Client: The target is a response regulator receiver protein from Alphaproteobacteria: MPKQIGILIVEDDLKDQKFILRALNKADENLQIEIAKDAECALEVLKNGSNPRIIVTDLNMPGMGGRGLLDVLKSDDRFKNIPTIVLSTSENETDVDDSYSRKANAYMVKPDSVAGYQKVASLLNEFWLKEVKLPRASTN

The starting minibinder is: SDKEDEKETDKLLDKLLEALEAKDPKEKLRIVKEFLKLLRKLIKRLEKDPKASKELIENLKRIEEFGENYKEKVKEEVKEEKKGKKHHN

In silico complex, binder last:
Amino acid sequence: MPKQIGILIVEDDLKDQKFILRALNKADENLQIEIAKDAECALEVLKNGSNPRIIVTDLNMPGMGGRGLLDVLKSDDRFKNIPTIVLSTSENETDVDDSYSRKANAYMVKPDSVAGYQKVASLLNEFWLKEVKLPRASTN
Amino acid sequence: SDKEDEKETDKLLDKLLEALEAKDPKEKLRIVKEFLKLLRKLIKRLEKDPKASKELIENLKRIEEFGENYKEKVKEEVKEEKKGKKHHN
């Protein structure tokens, strides 16, 4: 049976996992969060029945990386409608343009402060999870 | 085991978060220095362990670089706080 979660975080860096988890827990302690350490693990989790409302992914990870993850997710009828937000250290315009051309739904830059992570978490929680209407999960 | 190493890493990252969340720059500096000391010991131990994850070691080294850069940022904050106090005297 599919497990409904709020956010799937795809991130290989343990400190970045810790920072975003801390910030999201402060924003909503009841938020259901799952972490995948890379794109391959994220795809396994999704194929095994996790049903996130949104996906937040880094770009630069070992293996296929965030770019490969975007390609796979957005070409798969099961997953293409799950909003996928890039959260990356890169401010490079080429990385931004490339991510949108791969159908990323948003691109956010990793902050360098606790207050910055609290703002990112607030935007993810209040905008994506509370204000916007999200597509219904695939019934397949 | 990898599970034990990850749990140790997680506890160490709690200390980094403590530094980031502290309000007093002198306290931030104290905590980040302690964090880096413990992190370096962990990296050295894992580098000598043939069963340790190379992926984890690489991650810890990136965290060390972050911590060193943060320490220098905090040193500047301590320096600016002292300048502010002397300016009003």

Consultant: All structures and binding effects here are computed predictions, not laboratory measurements.

Client: Binder D14 forms a salt bridge with target K18. Is the D14->K design predicted to lose affinity?

Consultant: Yes, heavily, and no reliable complex emerges. Lysine probably turns an attraction to K18 into repulsion. The start remains the working design.

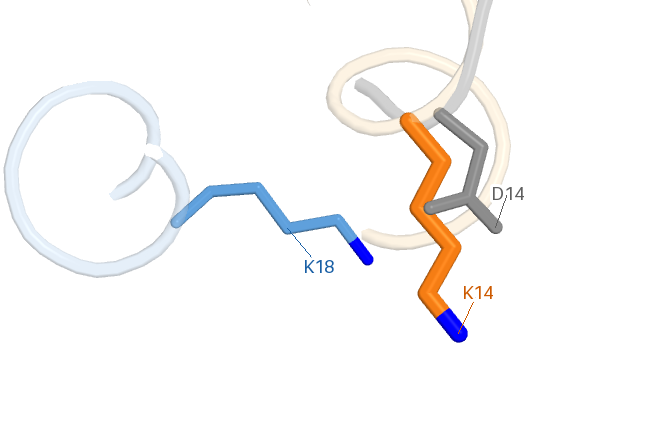
D14->K overlaid on the earlier pose near target K18, with the old side chain gray, the new orange and target residues blue. These views use one predicted model apiece and draw its polar contacts as dashes; some don't hold up in repeat predictions, and the text doesn't count them.

Client: Binder L16 rests on target F19, E21 pairs with target R22 and touches V114, and E55 pairs with target K37. Weaker or stronger with L16->F, E21->N and E55->Y?

Consultant: Much weaker, by prediction, with no dependable placement. Two acids vanish and a leucine becomes bulkier, so no single swap can be blamed.

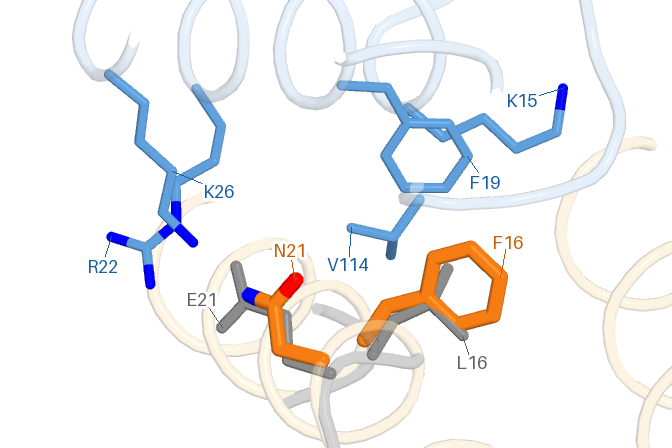
E21->N and L16->F overlaid on the earlier pose near target F19, R22 and V114.

Client: Binder R62 bridges to target D12 and D13. How would you classify R62->Q together with E21->N, which alters the partner of target R22?

Consultant: Strongly affinity-reducing in the model, leaving the binding mode uncertain. Neutral amides cannot form salt bridges, though either swap could be responsible.

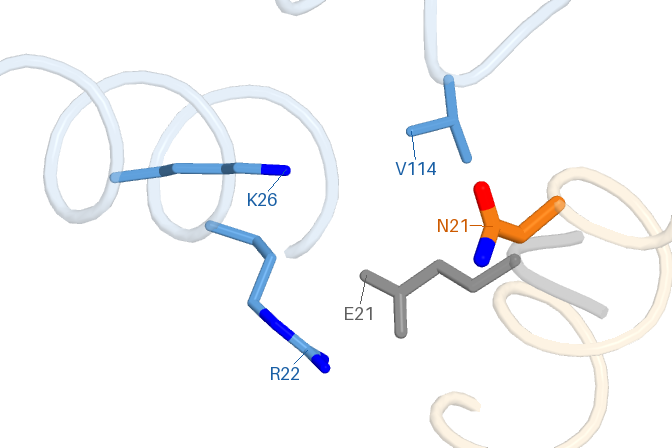
E21->N near target R22, K26 and V114.

Client: Binder F66 lies against target K15 and F19. Does F66->V, with E21->A opposite target R22, cost affinity?

Consultant: Yes, a large loss is predicted, without a trustworthy complex. Both side chains shrink, plausibly sacrificing packing and charge pairing together.

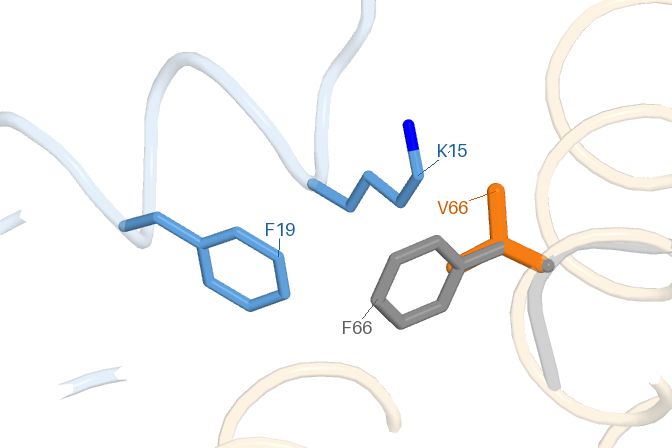
F66->V overlaid on the earlier pose near target K15 and F19.

Client: At that same contact with target K15 and F19, is the binder weaker or stronger with F66->Y alone?

Consultant: Stronger, as predicted, and this becomes the working design. Tyrosine keeps the ring and adds a hydroxyl, but touches the same residues, so the contacts leave the gain unexplained.

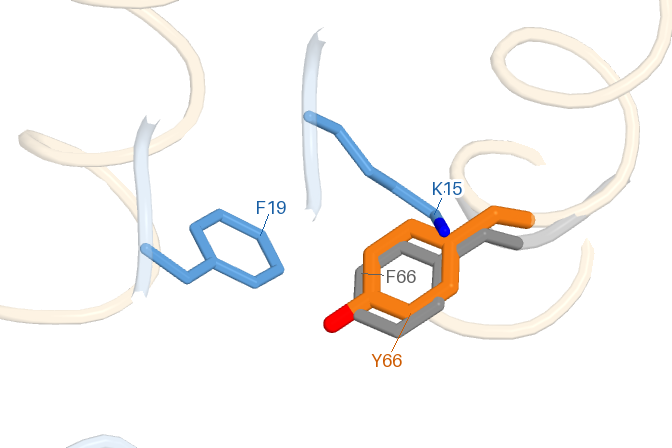
F66->Y against target K15 and F19.

Client: Binder D10 pairs with target K18, I63 meets target K15, and K73 grazes target D112. What class fits D10->V, I63->L and K73->E?

Consultant: Sharply affinity-reducing, by prediction. V10 hardly reaches K18, L63 still meets K15, and E73 has no lasting partner. Binder E21 loses a bridge to target K26, N59 lets go of target D13, and E55 approaches the like-charged target D38. The interface may have shifted, with no culprit isolated.

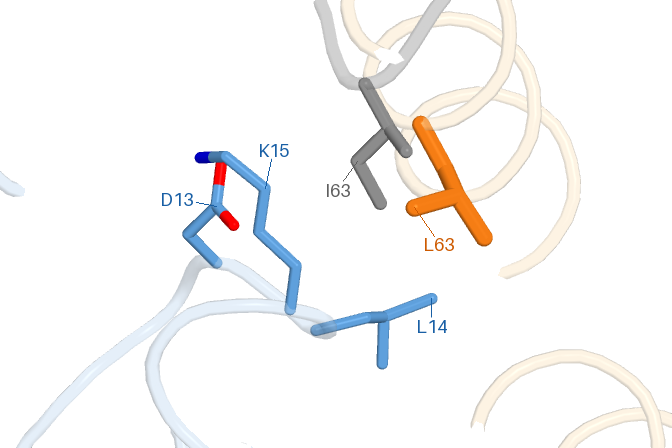
I63->L near target D13, L14 and K15.

Client: Binder L16 covers target F19. Does the L16->Q design lose affinity?

Consultant: Yes, the predicted loss is large, and the binder finds no convincing position. A polar amide likely makes a poor cover for that aromatic ring.

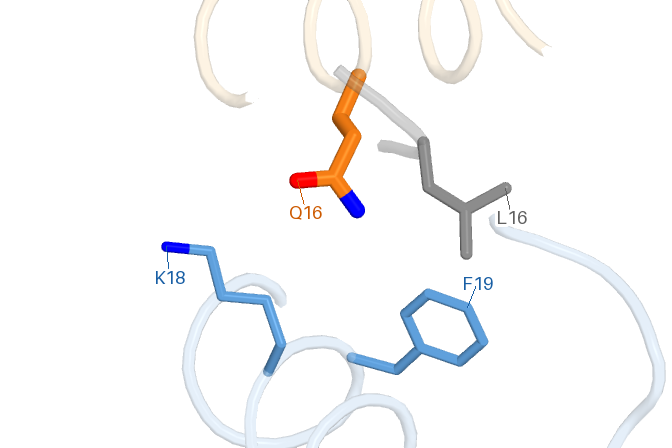
L16->Q overlaid on the earlier pose near target K18 and F19.

Client: Binder E21 now bridges target R22 and K26 while touching V114. Weaker or stronger with E21->R?

Consultant: Far weaker in the model, with no credible complex. Arginine would face two positive charges. Every design replacing E21 has fared badly, suggesting that this spot needs an acid.

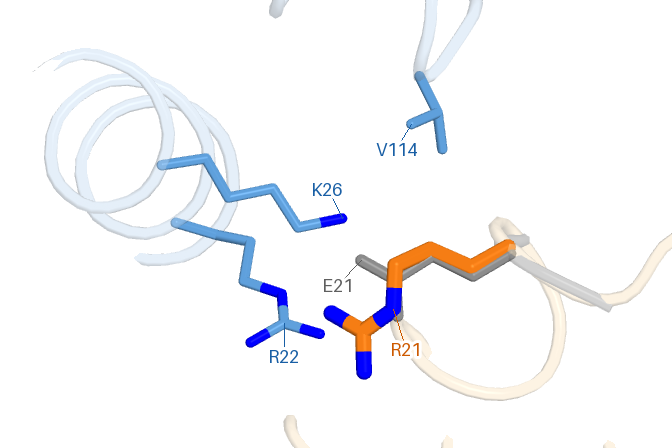
E21->R overlaid on the earlier pose near target R22, K26 and V114.

Client: Binder D10 pairs with target K18, and L20 sits against target F19 and V114. How do you classify D10->M with L20->E?

Consultant: Affinity-enhancing, by prediction, so both enter the working design. M10 lies against target L14 and K18, with a backbone hydrogen bond to K18. E20 still touches V114 and hydrogen-bonds to its backbone, while binder L17 also reaches V114. Broader packing and a new polar anchor may outweigh the lost salt bridge, but the swaps share the credit.

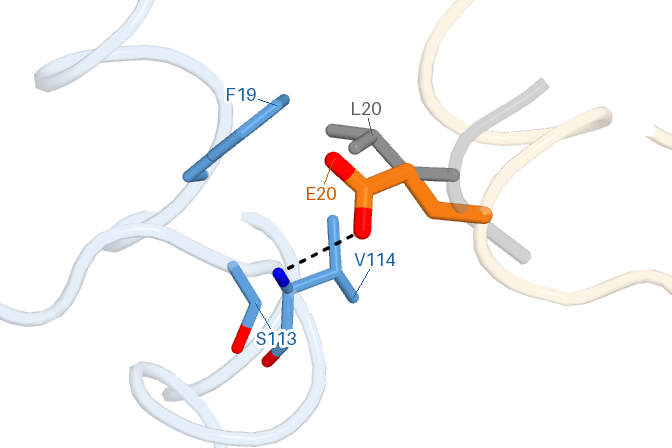
L20->E near target F19, S113 and V114.

Client: Binder N59 hydrogen-bonds to target D13 and the backbone of target L14. Is affinity lost with N59->L?

Consultant: Yes, a steep drop is predicted. Leucine touches both residues but cannot make those bonds, which is the likely cause. Binder R62 also loses its bridge to D13.

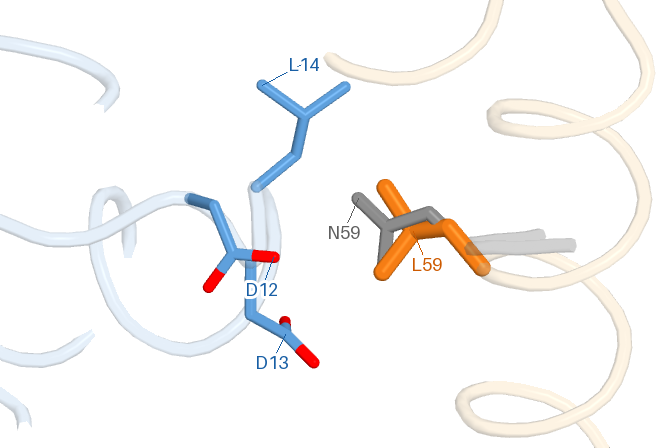
N59->L near target D12, D13 and L14.

Client: Binder K83 has no consistent target contact. Weaker or stronger with K83->R?

Consultant: Neither: predicted affinity is about the same. Arginine keeps the charge and also finds no partner. The working design retains K83.

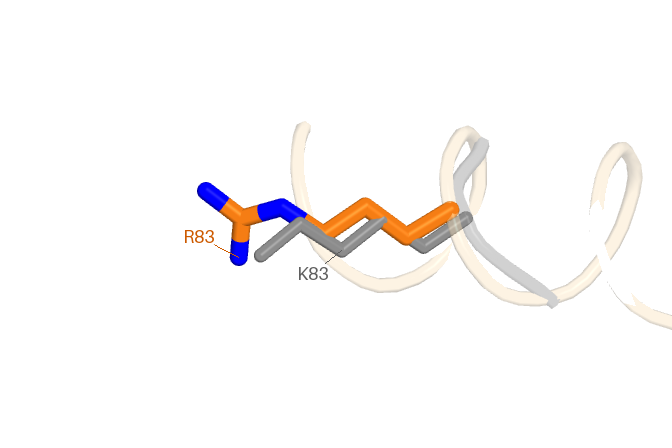
K83->R, with no target residue close enough to draw.

Client: Binder M10 lies on target L14 and K18, and D14 pairs with K18. Where do M10->D and D14->Y fall?

Consultant: They are affinity-reducing in the model. D10 regains its bridge to K18, while Y14 only leans on that lysine. Binder T9 leaves target L14, and L17 leaves target V114. Relocating the acid apparently fails to make up for the lost packing.

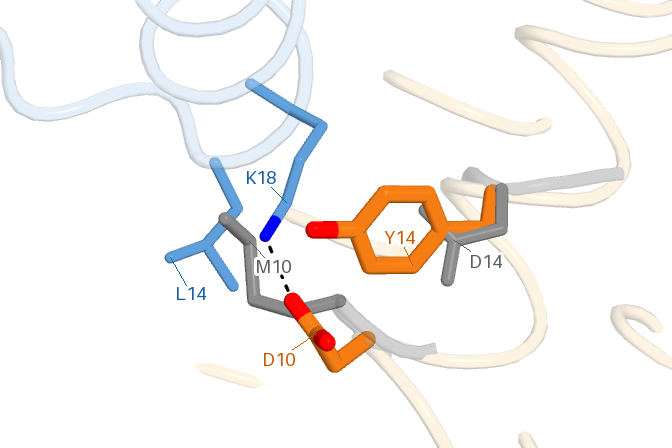
M10->D and D14->Y near target L14 and K18.

Client: Binder E20, N59 and Y66 hydrogen-bond to the target backbone at V114, L14 and D112 respectively. Do E20->L, N59->V and Y66->W lower affinity?

Consultant: Yes, greatly, by prediction. L20 touches target F19 and V114, and W66 touches K15 and F19, but V59 only skims the D12 to L14 stretch. Those backbone bonds all disappear, a plausible combined cause.

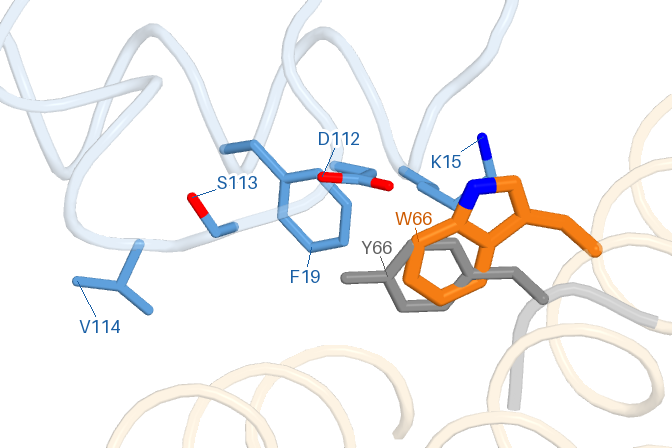
Y66->W near target K15, F19 and D112.

Client: Binder R62 pairs with target D12 and D13. Weaker or stronger with R62->K?

Consultant: Neither, in the prediction. Lysine merely brushes D13, so these salt bridges seem dispensable, at least while the positive charge remains. R62 stays.

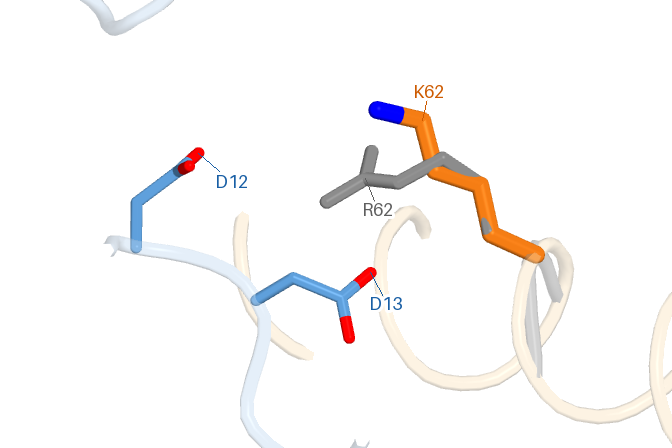
R62->K near target D12 and D13.

Client: The binder's own K37, on its second helix, makes no regular target contact. How would you classify K37->R?

Consultant: Predicted neutral. Arginine likewise stays off the target, and binder L17 slips from target V114 at no evident cost. The working design is unchanged.

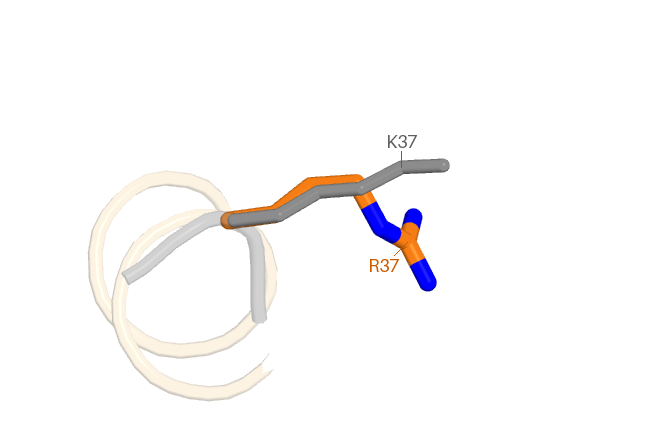
K37->R, with no target residue within drawing range.

Client: Binder L16 and Y66 both contact target K15 and F19, and Y66 bonds to the D112 backbone. Does affinity fall with L16->V and Y66->M?

Consultant: Yes, the model shows a severe loss and no settled complex. Shortening one side chain and removing the other's ring probably uncovers F19, though their effects cannot be separated.

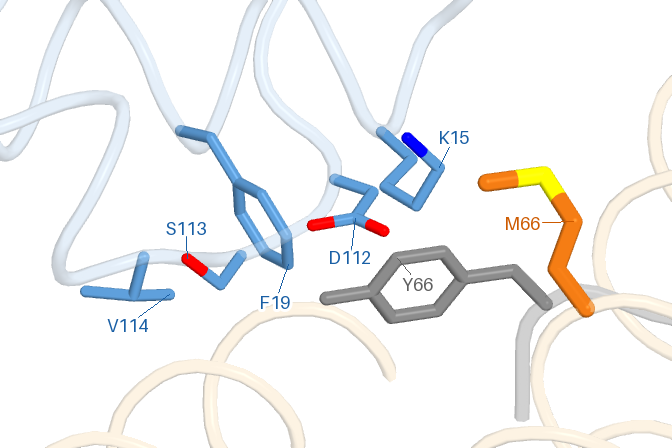
Y66->M overlaid on the earlier pose near target K15, F19 and D112.

Client: Binder L17 touches target K18, F19, R22 and V114, E18 has no stable partner, and N59 bonds to target D13 and L14. Weaker or stronger with L17->V, E18->D and N59->Q?

Consultant: Stronger, by prediction, and all are kept. V17 retains those contacts except K18, D18 pairs with target R22, and Q59 bonds to the backbone of target D12 and L14. Binder D14 now also bridges R22, and E21 bonds to target Q118. The smaller valine may let acids gather around R22, but no swap is isolated.

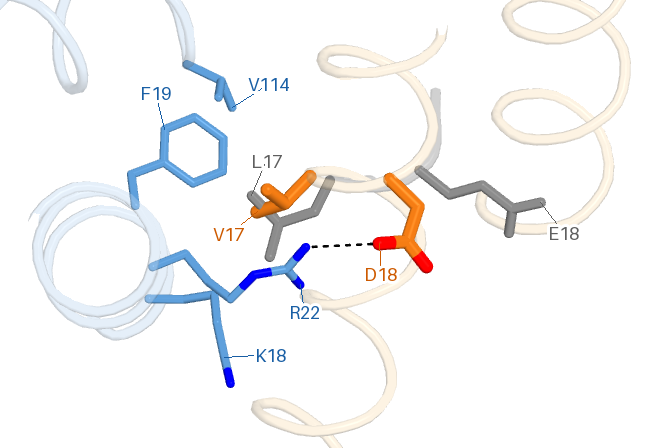
L17->V and E18->D near target K18, F19, R22 and V114.

Client: Which design is best overall?

Consultant: That one, combining D10->M, L17->V, E18->D, L20->E, N59->Q and F66->Y. It is predicted to bind far better than the start, with a confidently modelled interface: SDKEDEKETMKLLDKLVDAEEAKDPKEKLRIVKEFLKLLRKLIKRLEKDPKASKELIEQLKRIEEYGENYKEKVKEEVKEEKKGKKHHN

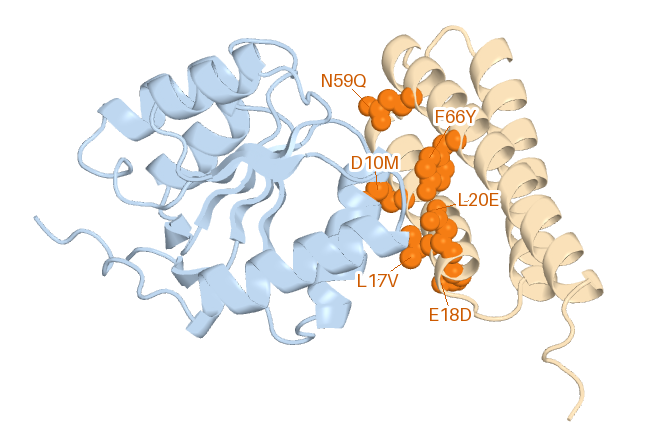
The whole final complex, with the target pale blue, the binder pale orange and side chains differing from the start as orange spheres.

Client: What does this target want from a binder?

Consultant: The predictions favor acids on the first helix, at 14, 18 and 21, facing target K18, R22 and K26. They favor nonpolar M10, L13, L16 and V17 over target L14, F19 and the neighboring lysine stems, joined from the third helix by I63 and Y66. They also favor side chains that hydrogen-bond to the target's loop backbones: glutamate at 20, an amide at 59 and tyrosine at 66. The preferences at 10, 17, 18 and 20, and for glutamine at 59, rest on combined swaps.

Lysine and arginine look interchangeable at binder 37, 62 and 83. The predictions argue against positive charge at 14 or 21, polar glutamine at 16, and nonpolar side chains at 59.